# Tuning a nanobody against a PRC-barrel protein

Our target was a PRC-barrel domain-containing protein from unclassified Candidatus Epulonipiscium, possibly just one domain of it.

Target sequence: MRMGSMHRKEVINILNGVKLGYICDAEVESSTGHVTALVVPGPAKVMGIFGREYEWVIPWENIRQIGKDTILVEVPDNEQPRR

Starting nanobody: QVQLVESGGGLVQAGGSLRLSCGASGTSNIILPMGWYRQASGKQRELVASISDRGTTGYADSVKGRFTISRDNAKNTVYLQMNSLKPEDTAVYYCKALVSLIDSYADYWGQGTQVTVSS

Here is the predicted structure of the unmutated complex.
Amino acid sequence: MRMGSMHRKEVINILNGVKLGYICDAEVESSTGHVTALVVPGPAKVMGIFGREYEWVIPWENIRQIGKDTILVEVPDNEQPRR
Amino acid sequence: QVQLVESGGGLVQAGGSLRLSCGASGTSNIILPMGWYRQASGKQRELVASISDRGTTGYADSVKGRFTISRDNAKNTVYLQMNSLKPEDTAVYYCKALVSLIDSYADYWGQGTQVTVSS
Repeated sequence: MRMGSMHRKEVINILNGVKLGYICDAEVESSTGHVTALVVPGPAKVMGIFGREYEWVIPWENIRQIGKDTILVEVPDNEQPRR
Repeated sequence: QVQLVESGGGLVQAGGSLRLSCGASGTSNIILPMGWYRQASGKQRELVASISDRGTTGYADSVKGRFTISRDNAKNTVYLQMNSLKPEDTAVYYCKALVSLIDSYADYWGQGTQVTVSS
């Protein structure tokens, strides 16, 4: 699977059914080249004028399934998005 | 076709209780999280409570300690026990379910049930 196809997939938190958005970036461990997390941007602030309030950084181990059109993840309520 | 049918809404005095039910029918597919949303007049629909297929629950801050979500997977039914109701809980309550499909997932919504809390 190519990383370029990932940003067309919608990320859904399977714990509560909330749609987090689409992948915009990935974190990689520079010493190994392994993908360690996927990044999903939060909503734009007021019409995008002030950037974004936060982003979701979803560790690779929290990905339940990568499907054709969706990525299922587990994001517990106690996890906070990166601001 | 998947259908969600809510019941248990109505008029209740402040401090009272109601129990909402939502049954899902029309599918043999796996139903993943189920949840309750509400929409007060002039407001956006908001998530009230959710429960995963494995029983993990989540609540909006405004209802924590007063509402309890539960689920019967054998019946594909989700329940919302609403205690200590306040006038601000007045809204149409909607059931939602995320259902697995072939190669995708889809949200299904019920028609809504009115909850009115009088002071």

The site included the target's I12 to G17 segment, a strand bearing R64 and Q65, and the stretch from T70 to E74. The nanobody's CDR1 lay against target I14 to G17, while CDR2 reached L15, N16 and E74, and CDR3 met I12, Q65 and L72, among others. Numbering is sequential along each chain, rather than by an antibody scheme.

All structures and binding effects here came from a model, and experiments might tell a different story. Each mutant was built from and compared with the best so far, the working design.

## 1. G58L and K96R

G58L in CDR2 with K96R in CDR3 was predicted to be strongly beneficial. Glycine had only grazed target D77, whereas leucine lay against L15, N16 and D77. Arginine donated a hydrogen bond to the target's I14 backbone, replacing lysine's bond to G17.

The pose shifted, and binder Y37 and S50 gained bonds to the target backbone at N16 and L15. Added burial and a better-anchored loop plausibly helped, though neither substitution could take sole credit. This became the working design.

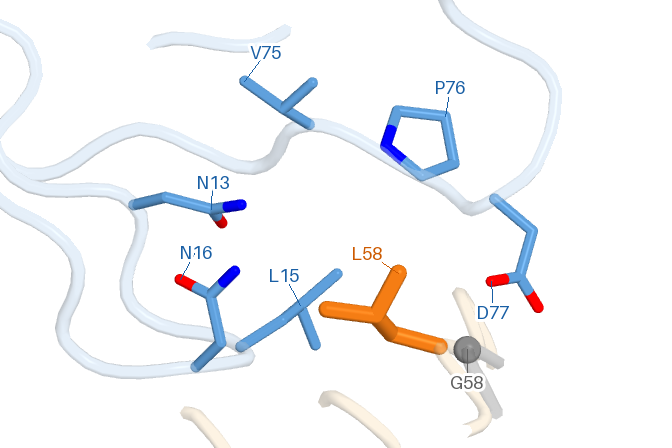
G58L near target L15, N16 and D77, with the old binder overlaid on the new pose (old side chain gray, new orange, target blue). Only one of the repeated predictions is pictured each time, with dashes for its possible hydrogen bonds; only those that persist from model to model count as bonds in the text.

## 2. P33I and T56G

The calculation was indifferent to P33I with T56G. In CDR1, isoleucine added target L15 to proline's contact with I14. In CDR2, glycine gave up threonine's hydrogen bond to target E74 and its fit against L15 and P76. Gain and loss may have cancelled, and we kept the working design.

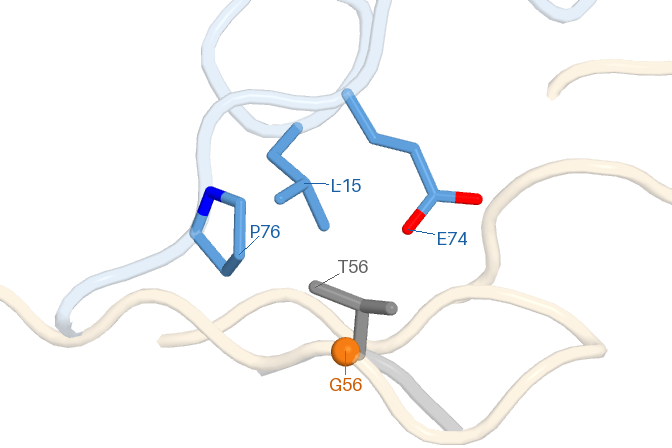
T56G beside target L15, E74 and P76.

## 3. P33S and L101E

P33S with L101E was predicted to be neutral and was not retained. Serine traded nonpolar contact with target I14 for a hydrogen bond to its backbone. CDR3 position 101 bonded to target Q65 through its own main chain, which glutamate could offer just as leucine had.

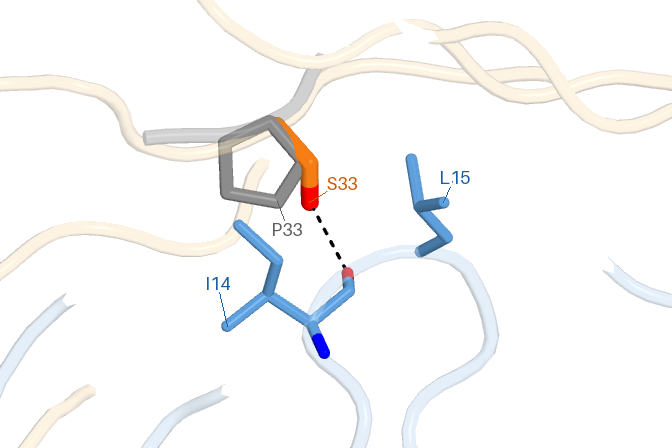
P33S beside target I14 and L15.

## 4. L32P and S52A

Predicted affinity decreased sharply with L32P and S52A. Proline in CDR1 lost leucine's hold on target I14, and alanine in CDR2 lacked the hydroxyl that had bonded to E74. Binder R96 also left the I14 backbone for that of N16. Either the hydrophobic or the polar loss could have been responsible.

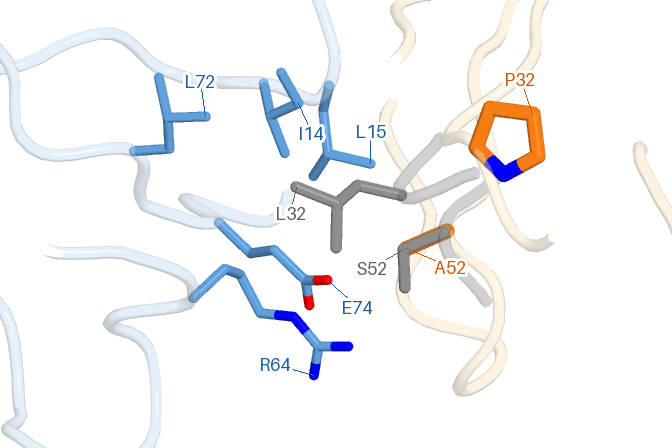
L32P and S52A among target I14, L15, R64, L72 and E74.

## 5. L58R and Y59M

L58R with Y59M was predicted to be severely damaging. The model could not place this mutant reliably, so its contacts were unknown. Previously, L58 had rested on target L15, N16 and D77, and the Y59 backbone had bonded to D77. A long, charged arginine may have suited leucine's seat poorly, but that was conjecture.

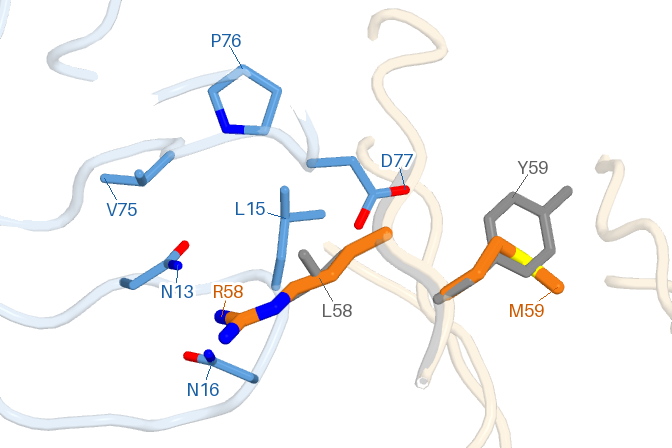
L58R and Y59M overlaid on the earlier pose, near target L15, N16 and D77.

## 6. I51V, L101V and S104D

Together, I51V, L101V and S104D were predicted to be tolerated, without benefit. CDR2 position 51 only brushed target L15 with either side chain. In CDR3, aspartate kept serine's main-chain bond to target Q65, while valine lost the one at 101, apparently at little cost.

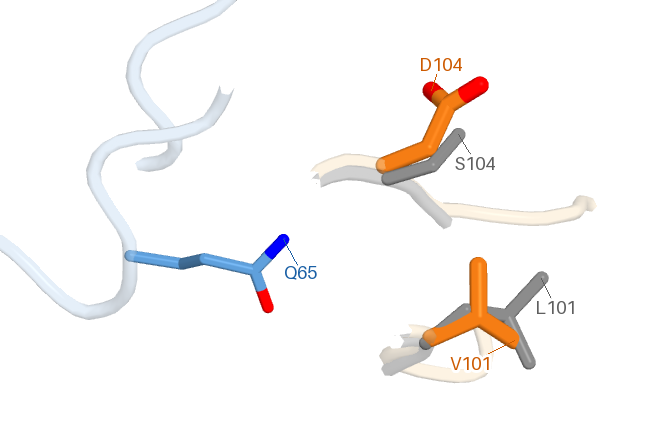
L101V and S104D beside target Q65.

## 7. S52R and Y105I

The calculation strongly disfavored S52R with Y105I. No dependable complex emerged to inspect. The substitutions removed the serine bonded to target E74 and the CDR3 ring covering I12, T70 and L72. Arginine might have been too large and isoleucine too short, but we could not separate their effects.

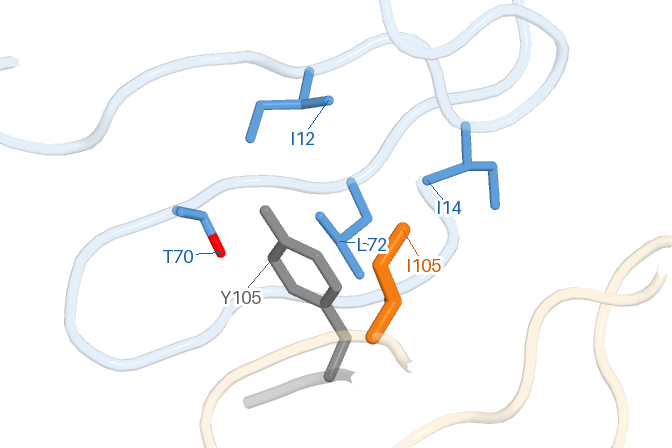
Y105I with target I12, I14, T70 and L72.

## 8. L32F and L58A

L32F with L58A brought a large decrease in predicted affinity. Phenylalanine extended leucine's contact with target I14 to R64 and L72, but alanine withdrew from L15 and N16 and scarcely reached D77. The pose shifted, and binder Y37 and S50 lost their bonds to the target backbone. This suggested that L58 helped seat the nanobody, although phenylalanine could also have displaced it.

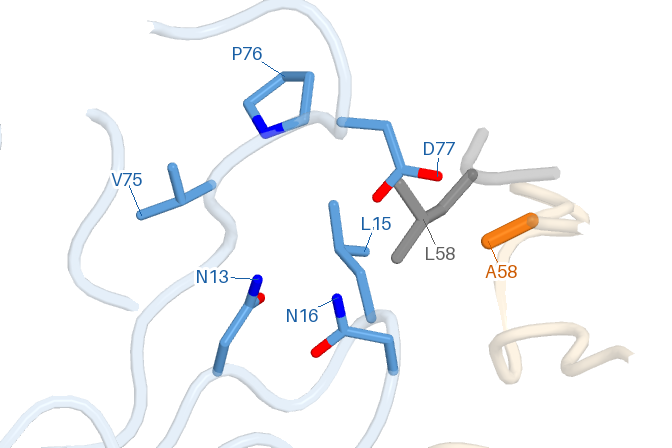
L58A near target L15, N16 and D77.

## 9. P33Y and D103Q

P33Y with D103Q was predicted to be highly deleterious. Tyrosine left proline's place against target I14 for L15, N16 and G17, bonding to the N16 backbone. In CDR3, glutamine preserved the main-chain bond to target K68 and also touched G67.

Again the pose moved and binder Y37 and S50 lost their hydrogen bonds, while R96 approached the similarly charged target K19. Since isoleucine and serine had been accommodated at 33, the ring's bulk was a plausible cause.

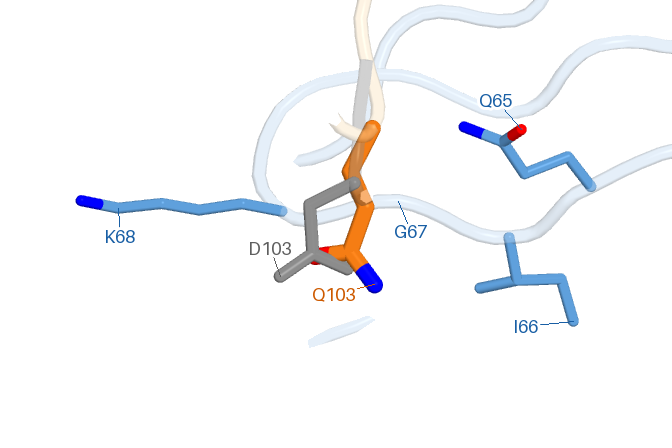
D103Q beside target Q65 to K68.

## 10. P33A, T56S and L98M

Predicted affinity increased with P33A, T56S and L98M. Alanine in CDR1 and methionine in CDR3 both touched target I14, as their predecessors had. Serine kept threonine's hydrogen bond to E74 and contact with P76, leaving L15 and settling against E74, as did binder S52.

These modest changes did not clearly explain the gain, especially as binder L47 and Y105 lost contact with target N16 and T70, respectively. All three substitutions entered the working design.

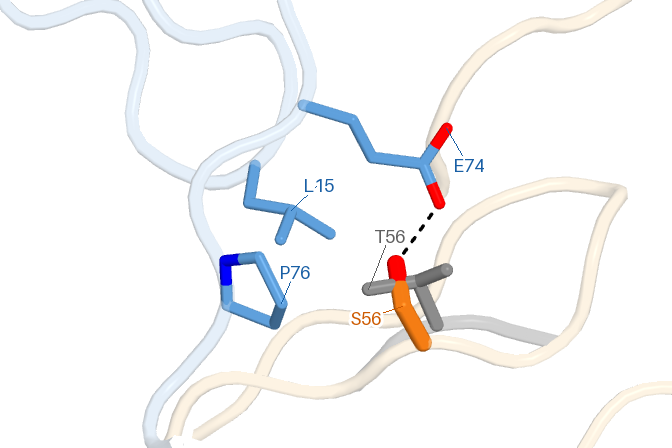
T56S beside target L15, E74 and P76.

## 11. I51V, L101F and S104T

I51V, L101F and S104T left predicted affinity about the same and were set aside. Position 51 remained marginal to target L15, and both CDR3 positions kept their main-chain bonds to Q65. Their side chains seemed to matter little.

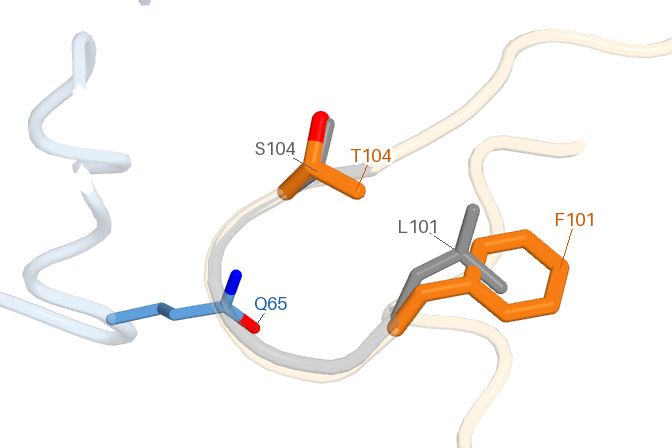
L101F and S104T beside target Q65.

## 12. S50V, R54T and T57A

The CDR2 combination S50V, R54T and T57A was strongly disfavored by the calculation. Valine still touched target L15 but could not reproduce serine's hydrogen bond to its backbone. R54 had formed a salt bridge with target E74, bonded to the E61 backbone and lain alongside R64 despite their like charges. Threonine offered only a hydrogen bond to E74.

The main-chain link from 57 to target D77 vanished too. The penalty probably reflected this broad erosion of CDR2's polar contacts.

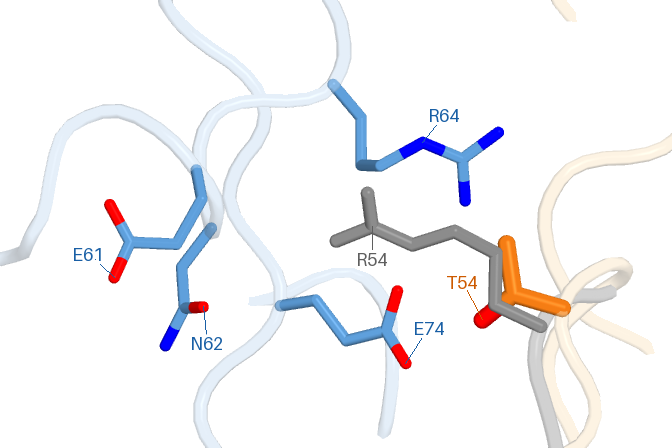
R54T among target E61, N62, R64 and E74.

## 13. S50V and D53W

S50V with D53W was predicted to be very damaging. Its placement was too uncertain to interpret. The pair removed both the hydroxyl bonded to the target's L15 backbone and the CDR2 carboxylate paired with target R64, and neither valine nor tryptophan could supply the same chemistry.

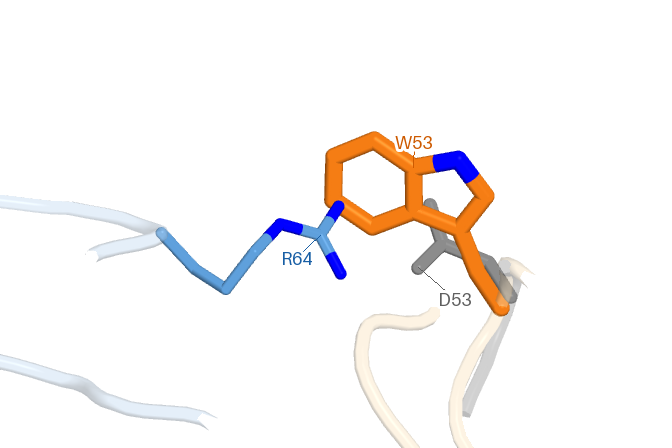
D53W overlaid on the earlier pose, beside target R64.

## 14. R54S, L58V and D103W

Predicted affinity decreased with R54S, L58V and D103W. Serine hydrogen-bonded to target E74 but lost arginine's salt bridge and its reach to E61 and R64. Valine exchanged target N16 for P76, and binder framework residue K64 lost its salt bridge to D77. Tryptophan kept the main-chain bond to target K68, making the shortened CDR2 side chains the likelier cause.

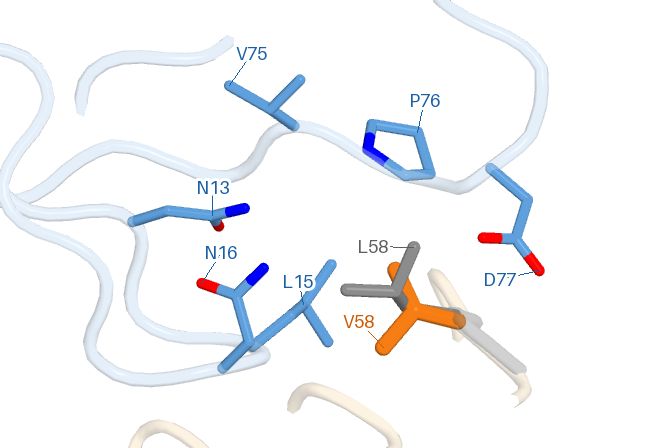
L58V near target L15, N16, P76 and D77.

## 15. L32Q and L58Y

L32Q with L58Y was predicted to be deleterious. Polar glutamine kept leucine's contact with target R64 but left hydrophobic I14. Tyrosine added P76 to the target residues touched from 58, yet binder Y59 and D103 lost their main-chain bonds to D77 and K68. The wider coverage apparently could not offset these losses.

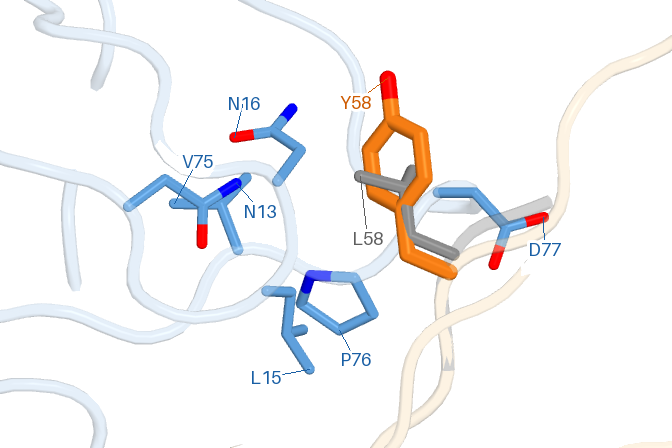
L58Y near target L15, N16, P76 and D77.

## 16. L58V, M98Y and D103E

The calculation disfavored L58V, M98Y and D103E. Tyrosine still touched target I14, although binder L32 no longer did, and glutamate retained the main-chain bond to K68. Valine again swapped target N16 for P76, and the salt bridge from binder K64 to D77 again disappeared. That repetition suggested valine was too short, without isolating its effect.

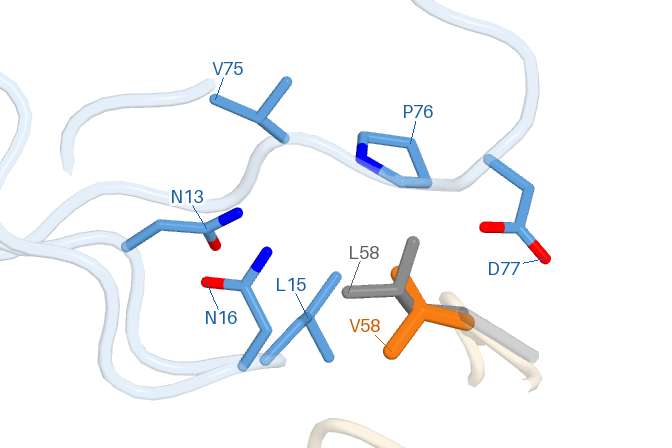
L58V with target L15, N16, P76 and D77.

## 17. I51R and S52Y

With I51R and S52Y, predicted affinity fell. Arginine, like isoleucine, hardly met target L15. Tyrosine spread across I14, L15 and E74 and hydrogen-bonded to target R64, but serine's bond to E74 was gone, as was binder R54's bond to E61. A small hydroxyl-bearing residue seemed to fit better, though arginine might also have disturbed CDR2.

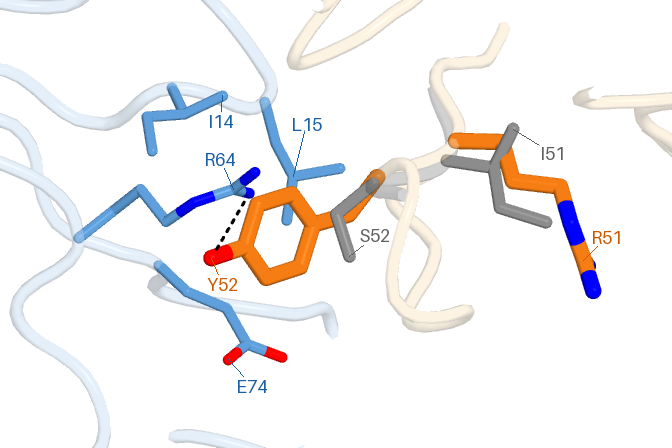
I51R and S52Y with target I14, L15, R64 and E74.

## 18. I51V and L101I

I51V with L101I was predicted to be neutral. These conservative substitutions preserved the faint contact with target L15 and the main-chain bond to Q65, respectively. The working design stayed in place.

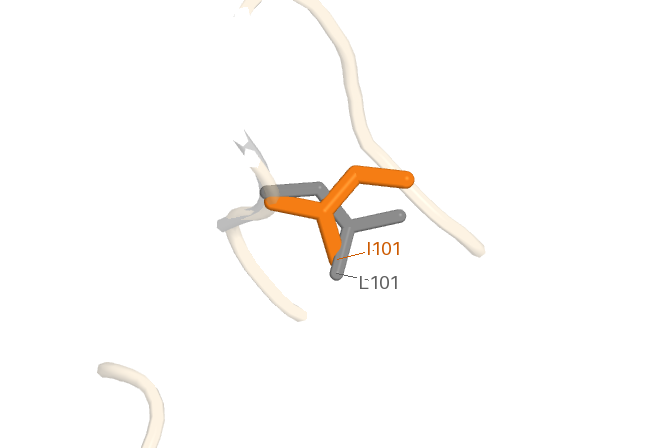
L101I, with no target residue near enough to be drawn.

## 19. T57P and D103R

T57P with D103R was predicted to be tolerated but no better, so it was not adopted. Both positions kept their main-chain bonds, to target D77 and K68 respectively. Arginine also touched target G67 and approached the positive K9. Even a charge reversal was accommodated, consistent with 103 acting mainly through its backbone.

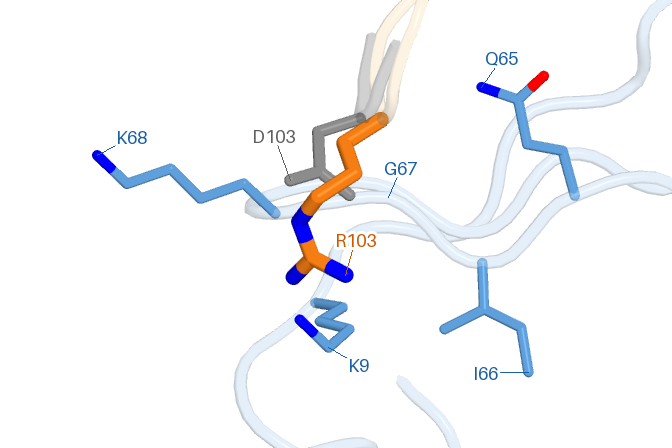
D103R near target K9 and Q65 to K68.

## What the predictions favored

The best design was mutant 10, which carried P33A, T56S, G58L, K96R and L98M and was strongly favored over the start by the calculation.

Final nanobody: QVQLVESGGGLVQAGGSLRLSCGASGTSNIILAMGWYRQASGKQRELVASISDRGSTLYADSVKGRFTISRDNAKNTVYLQMNSLKPEDTAVYYCRAMVSLIDSYADYWGQGTQVTVSS

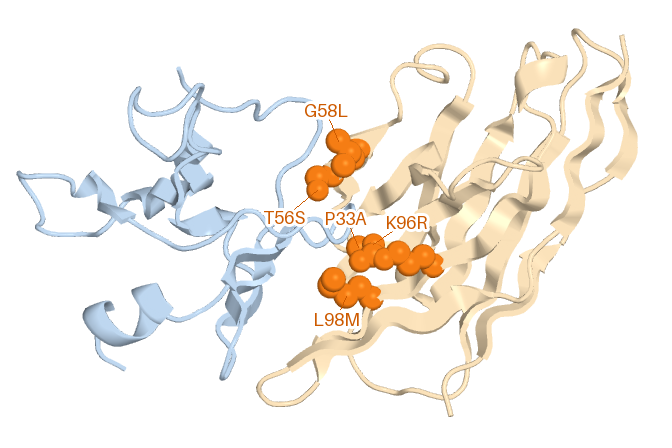
The final complex, with the target pale blue, the binder pale orange and side chains differing from the start as orange spheres.

Because substitutions came in groups, preferences at single positions remained inferences. The predictions favored nonpolar cover for target I14, L15, I12 and L72, from binder L32, A33, M98, L58 and Y105. They also favored hydrogen-bond donors, Y37, S50 and R96, facing the target's I14 to N16 backbone. Around target E74 and R64, they preferred small hydroxyls at binder 52 and 56, with D53 and R54 supplying complementary charges.

Binder 101 and 104, and probably 57 and 103, worked mainly through their backbones and allowed more variety. The changes to avoid, on these predictions, were replacing leucine at 32 or 58, adding aromatic bulk at 33 or 52, and stripping CDR2 of its hydrogen bonds and salt bridges.